The starting design was a 78-residue helical minibinder, set against a helix-turn-helix domain-containing protein from an unclassified Polynucleobacter. All structures and binding outcomes described here were computed rather than measured.

Target sequence: MSKLPILGSLPKIQSFCEYSQSMDKEVSLKLSGLLFAINDHYINHLIRIYHLFEGDIECCIVLGEIAHYNARNVFSELTQERVMLSEFTSKFRGSNAHSISLSTGMPRETVRRKILKLEEMGYVEQDEKKQLRITHLPSIEFEDFSKESLELFMGLVKRLKKQDYL

Starting binder sequence: MSPEVIFFLLMYTGNPDKTEAIVKAYESGDEDRARELVKELIKEHPNLLDVLEILAEFLDDPDEFLEFLEKVEEEVNS

The binder sat mainly on helical surfaces of the target. Along binder helix 1, P3, I6, F7, L10 and M11 covered a largely nonpolar patch that included target A71, V74, F75 and L78. Binder Y12, H45 and N47 gathered around target E143 and hydrogen-bonded to it. On binder helix 4, V51, I54 and F58 lay along target L150 and M154, flanked by salt bridges from binder D50 to target K147 and from binder E57 to target K158.

## Mutant 1: E53->K

E53->K, in helix 4 of the binder, was predicted to favor binding to the target. Neither the glutamate nor the lysine made a lasting contact with the target. Elsewhere, helix 1 traded partners: binder P3, I6 and F7 picked up target L78, F88 and A71, respectively, while P3 and I6 left target F75 and L10 left target A71. Reversing a charge can act at a distance, but the contacts did not explain the gain. This mutant became the running best.

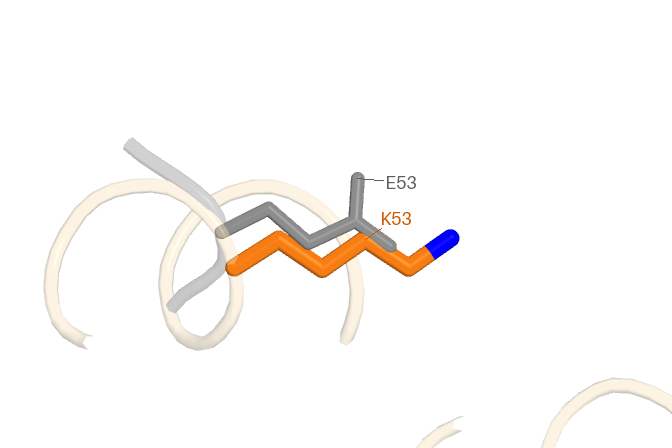
E53->K, with no target residue near enough to draw; close-ups show the old side chain in gray, the new one in orange and target residues in blue. Dashes in these pictures mark polar contacts in a single prediction; some don't hold up in repeat predictions, and the text doesn't count them.

## Mutant 2: P16->G

The computed binding call for P16->G was a loss. In the running best, this helix 2 proline rested on target T89 and F92, whereas glycine only grazed T89. Binder F8 also lost target L150, and binder E20 lost target S86. Proline supplies both a nonpolar ring and a stiff backbone, and giving these up probably outweighed a new backbone hydrogen bond from binder L48 to target E143. P16 was kept.

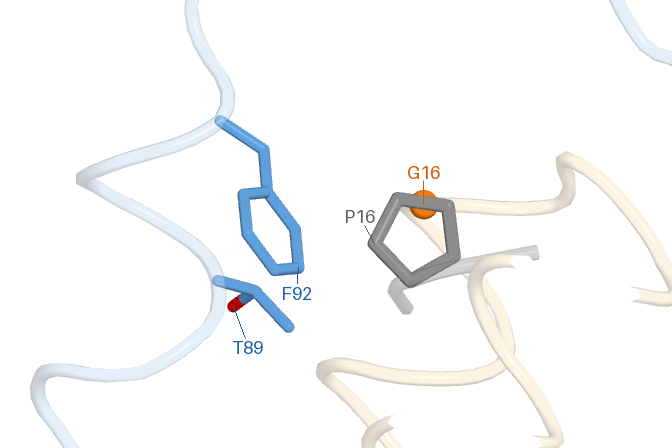
P16->G, shown with target T89 and F92.

## Mutant 3: E57->H

For E57->H, predicted target affinity was lower than that of the running best. The helix 4 glutamate had formed a salt bridge with target K158, which a mostly uncharged histidine could not reproduce. The mutant could not be placed reliably on the target, so its new contacts were unknown. E57 stayed.

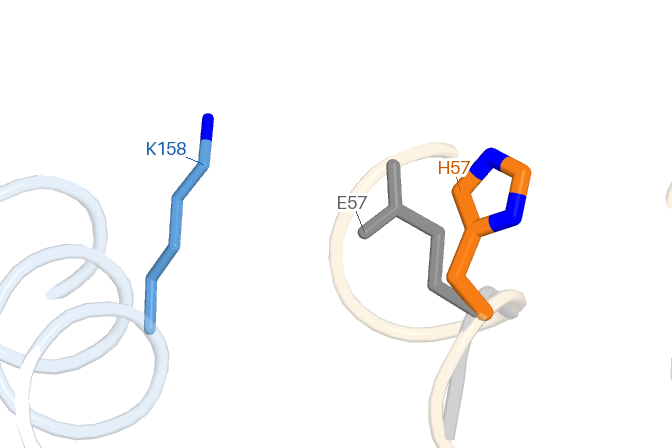
E57->H, shown with target K158.

## Mutant 4: E57->Q

E57->Q had a roughly neutral influence on predicted binding. The salt bridge gave way to a glancing contact with target K158, and binder F8 lost its packing on target L150. Glutamine keeps the shape of glutamate without the charge, so the salt bridge appeared dispensable. By inference, histidine had fared worse because of its ring shape more than its lack of negative charge. The running best was unchanged.

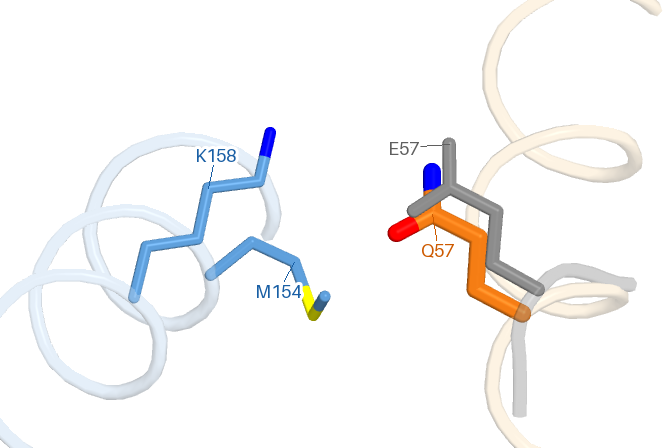
E57->Q, shown with target M154 and K158.

## Mutant 5: F7->L

The modelled binding call for F7->L was essentially no change. On helix 1, the phenylalanine had spanned target A71, F75 and L78, while the smaller leucine reached only F75. A nonpolar side chain against F75 seemed sufficient, whether aromatic or not. With no clear gain, F7 was retained.

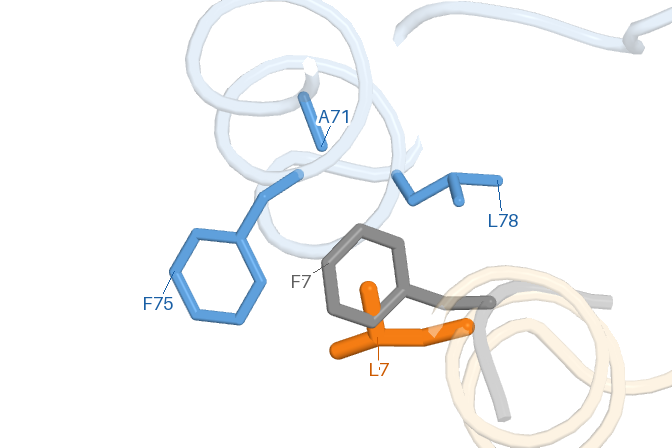
F7->L, shown with target A71, F75 and L78.

## Mutant 6: N47->S

With N47->S, expected affinity was similar to that of the running best. Serine preserved this helix 4 position's backbone hydrogen bond to target E143 and its packing on target E143 and K147, but lost the hydrogen bond to target D144. Nearby, binder H45 lost its hydrogen bond to target E143, and binder P46 no longer lay against that residue. These interactions apparently added little on balance. N47 remained.

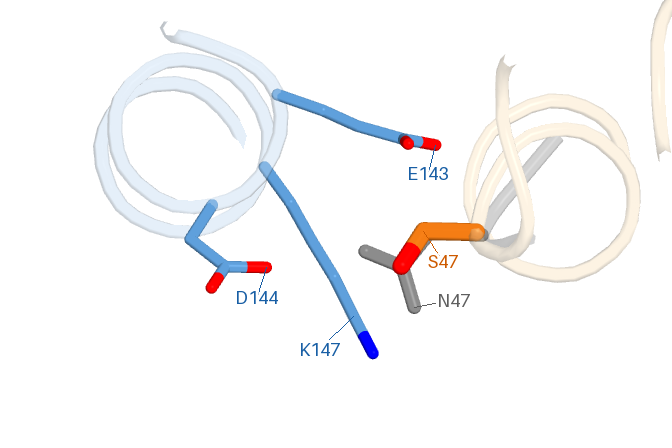
N47->S, shown with target E143, D144 and K147.

## Mutant 7: H45->L

H45->L, in the binder loop before helix 4, favored binding in the prediction. Histidine had lain against target S139, I140 and E143 and hydrogen-bonded to E143. Leucine covered the same residues without that bond. Binder L48 gained a backbone hydrogen bond to target E143, while binder P46 drew away from it. Leucine plausibly suited the nonpolar surface of target I140 better, with the binder backbone taking over some of the bonding to the glutamate. The change joined E53->K in the running best.

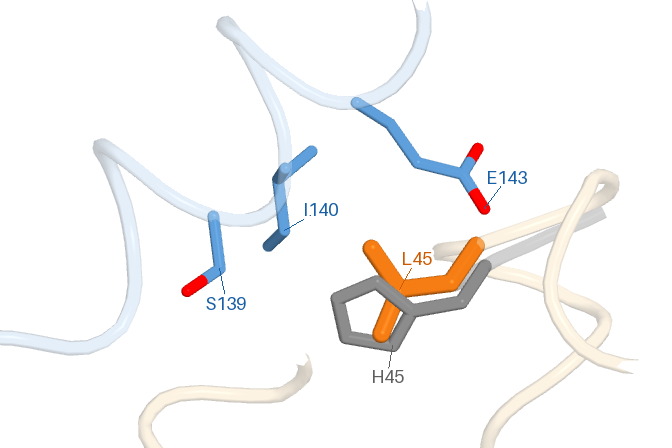
H45->L, shown with target S139, I140 and E143.

## Mutant 8: V51->S

The predicted binding call for V51->S was a large gain. The helix 4 valine had packed against target K147 and L150, which serine only brushed, and the binder shifted on the target. Binder P3 gained target T79 and V83, and binder L10 regained target A71. In exchange, binder I6, F7 and L10 lost target F88, A71 and F92, respectively.

Reduced packing at position 51 would not in itself explain an improvement. The smaller side chain may instead have let the whole binder settle into a better position. This mutant became the running best.

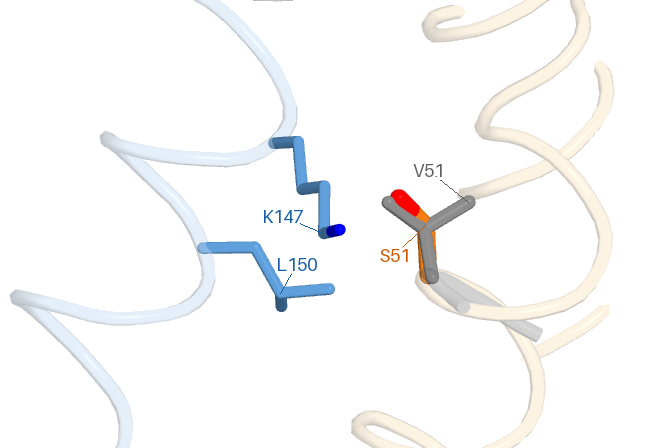
V51->S, shown with target K147 and L150.

## Mutant 9: Y12->F

For Y12->F, computed affinity was far lower than that of the running best. Phenylalanine kept this helix 1 position's backbone hydrogen bond to target S139 and its packing on target E143 and S146. Lacking the hydroxyl, however, it could not hydrogen-bond to E143. Binder E44 also lost target I140, and new contacts from binder G14 to target H136 and binder P46 to target E143 did not compensate. Because the two side chains differ only by the hydroxyl, its bond to the carboxylate was probably important. Y12 was kept.

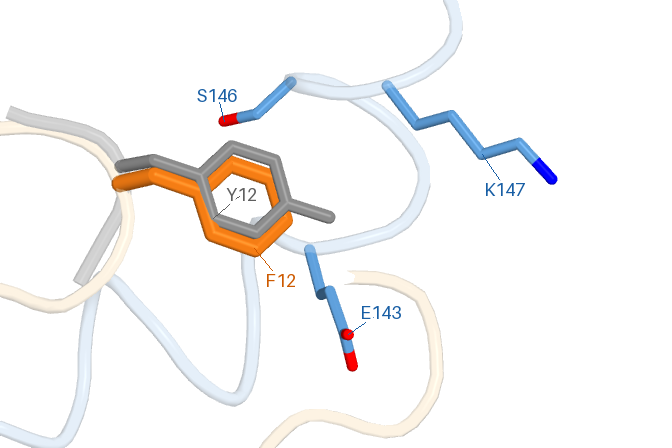
Y12->F, shown with target E143, S146 and K147.

## Mutant 10: L48->Y

L48->Y, in binder helix 4, was predicted to disfavor binding strongly. Tyrosine retained the backbone hydrogen bond to target E143 and added packing against it. However, binder Y12 lost its hydrogen bond to that glutamate, and binder P3 and F8 lost target V83 and L150. The larger ring may have crowded the site, breaking the same bond that Y12->F had removed. L48 stayed.

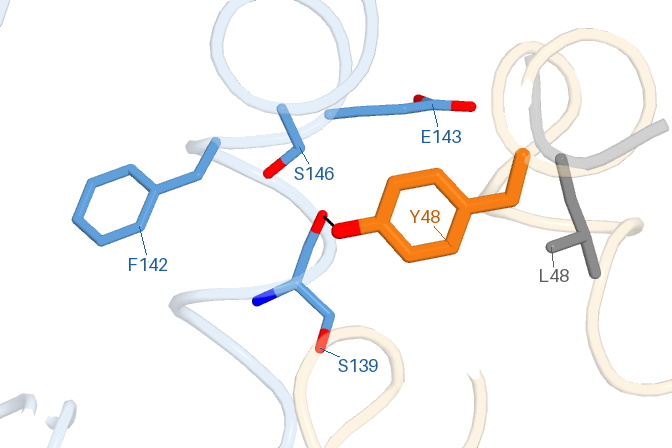
L48->Y, shown with target S139, F142, E143 and S146.

## Mutant 11: E44->G

The computed binding call for E44->G was a large loss. The helix 3 glutamate had rested on target I140, whereas glycine made only faint contact with target I140 and E143. The binder shifted, and its P3 exchanged target T79 and V83 for L78. Binder L10 exchanged target A71 for F92, and binder T19 met target F88. The contacts gained with V51->S were thus undone. The carbon stem of glutamate may have helped hold that arrangement, and glycine could also have loosened the helix. E44 was retained.

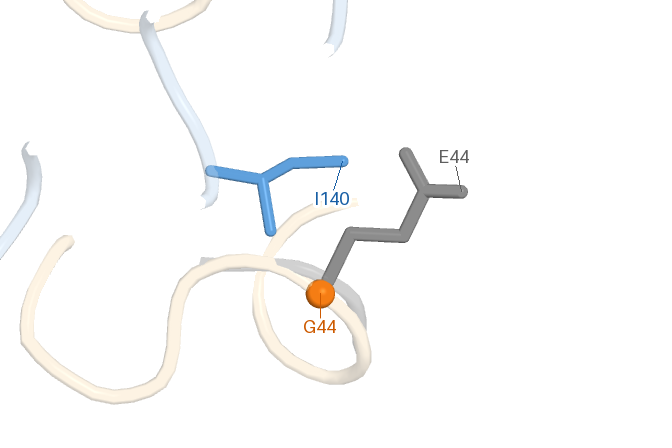
E44->G, shown with target I140.

## Mutant 12: L45->K

With L45->K, modelled affinity was far below that of the running best. Leucine had fitted against target S139, I140 and E143, but the lysine mutant gave no dependable bound structure. Although lysine could in principle pair with target E143, burying its charge beside target I140 may have cost more than the pairing offered. L45 remained.

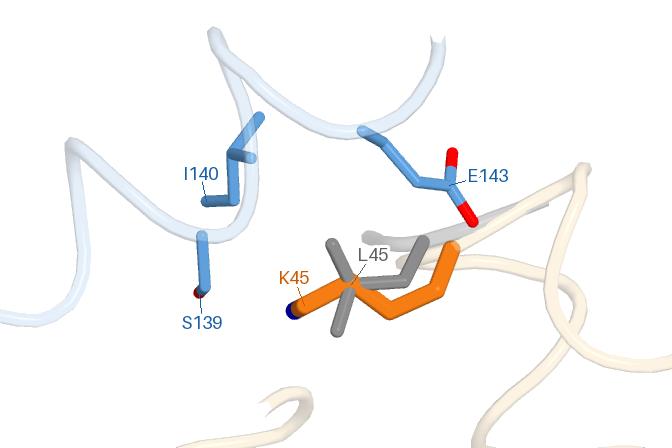
L45->K, shown with target S139, I140 and E143.

## Mutant 13: I54->H

I54->H, in binder helix 4, strongly disfavored predicted binding. Isoleucine had lain against target L150, E151 and M154, while with histidine the binder's placement became uncertain. A polar ring was probably a poor partner for the nonpolar leucine and methionine side chains. I54 was kept.

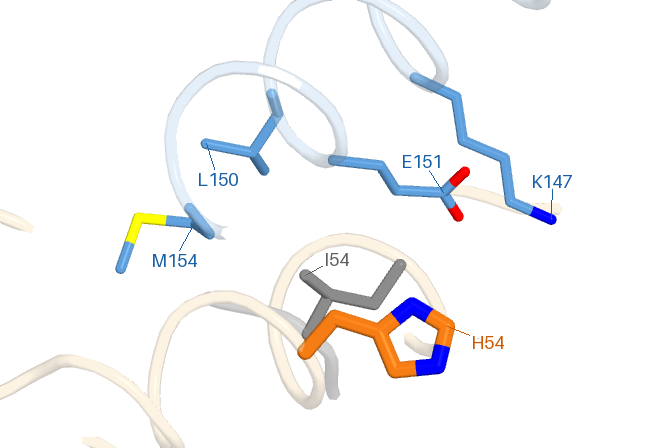
I54->H, shown with target K147, L150, E151 and M154.

## Mutant 14: L48->E

The predicted binding call for L48->E was a large loss. Leucine had hydrogen-bonded to target E143 through its backbone, and the mutant yielded no trustworthy complex. A carboxylate so near E143 would be expected to repel it. Together with L48->Y, this suggested that the side chain had to avoid disturbing the target glutamate, whether through bulk or charge. L48 was again retained.

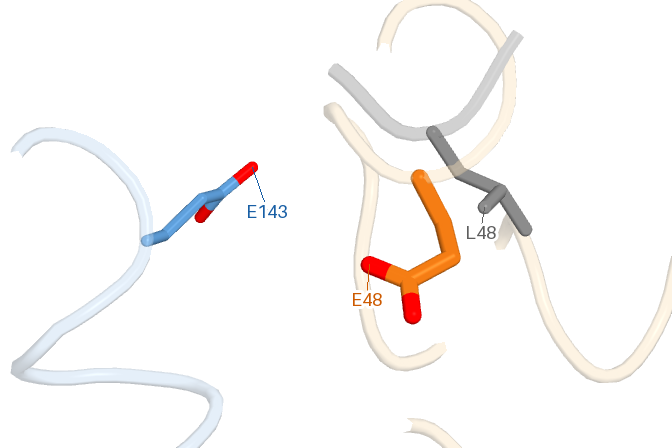
L48->E, shown with target E143.

## Mutant 15: E44->S

For E44->S, expected affinity was lower than that of the running best. Serine still packed on target I140, yet the binder shifted. As with glycine, binder P3 lost target T79 and V83, and binder L10 lost target A71. Binder F7 gained target L78, while L10 and P16 gained target F92. Contact with I140 was therefore not enough. The milder loss than with glycine was consistent with a longer side chain giving better support. E44 stayed.

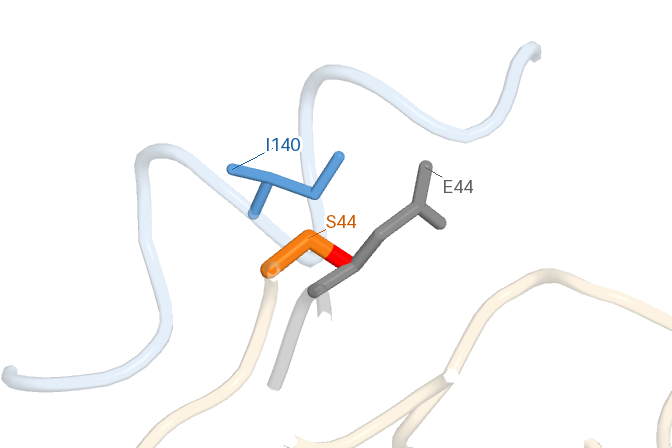
E44->S, shown with target I140.

## Mutant 16: P46->V

P46->V, in the binder loop before helix 4, was computed to disfavor binding strongly. Proline had only skimmed target E143, yet the valine mutant had no well-defined position on the target. So slight a contact did not explain the loss. Proline may have fixed the shape of the loop, presenting its neighbors L45, N47 and L48 to the target. P46 was kept.

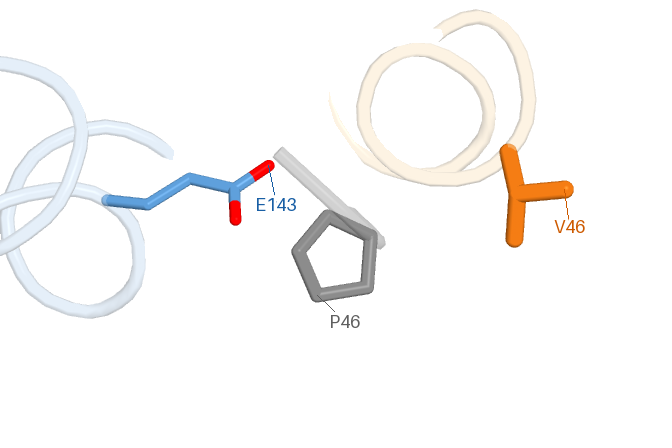
P46->V, with the mutant laid onto the earlier design's pose and shown with target E143.

## Mutant 17: L45->H

The modelled binding call for L45->H was a large loss. Leucine's packing on target S139, I140 and E143 gave way to a complex that could not be modelled with confidence. Histidine had been accommodated here in the starting design, so the size of the loss suggested that the shifted arrangement after V51->S depended more heavily on leucine. L45 remained.

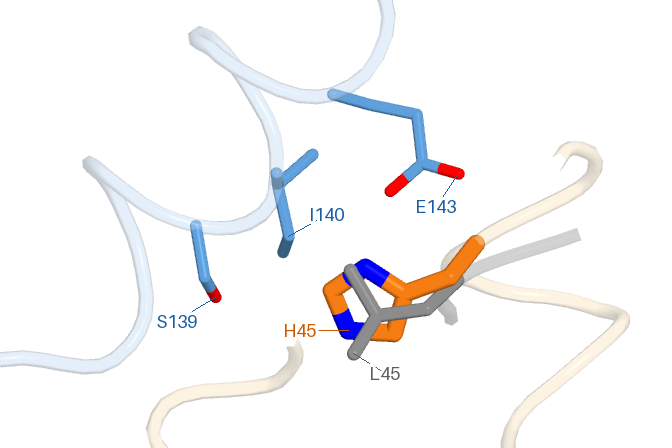
L45->H, shown with target S139, I140 and E143.

## The resulting design

The best design overall was mutant 8, carrying H45->L + V51->S + E53->K. It was predicted to bind far better than the starting design, and its interface was modelled with confidence.

Final binder sequence: MSPEVIFFLLMYTGNPDKTEAIVKAYESGDEDRARELVKELIKELPNLLDSLKILAEFLDDPDEFLEFLEKVEEEVNS

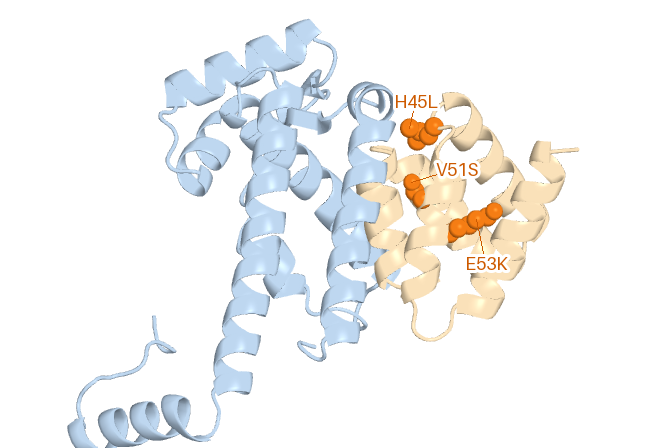
The whole final complex, with the target in pale blue, the binder in pale orange and the side chains that differ from the start as orange spheres.

## What the target wanted from a binder

The predictions favored a binder organized around target E143, with the hydroxyl of binder Y12 and the backbone at binder positions 47 and 48 hydrogen-bonding to it. Beside these, they preferred leucine at 45 against target I140, glutamate at 44 over shorter residues, proline at 46, and leucine at 48 over a bulkier or acidic side chain.

On either side, the favored design offered nonpolar surfaces. Binder P3, I6, F7 and L10 covered the patch around target F75, P16 supplied a rigid ring nearby, and I54 and F58 met the stretch around target M154, although not all of these positions were varied. Small serine was preferred to valine at binder position 51, and lysine to glutamate at 53, for reasons the contacts left open. Leucine at 7, serine at 47 and glutamine at 57 were each tolerated when tried.

The predictions argued against removing the hydroxyl of binder Y12, crowding or repelling target E143, and replacing either of the binder prolines tested. They also disfavored histidine or lysine at binder position 45, and histidine at 54 or 57.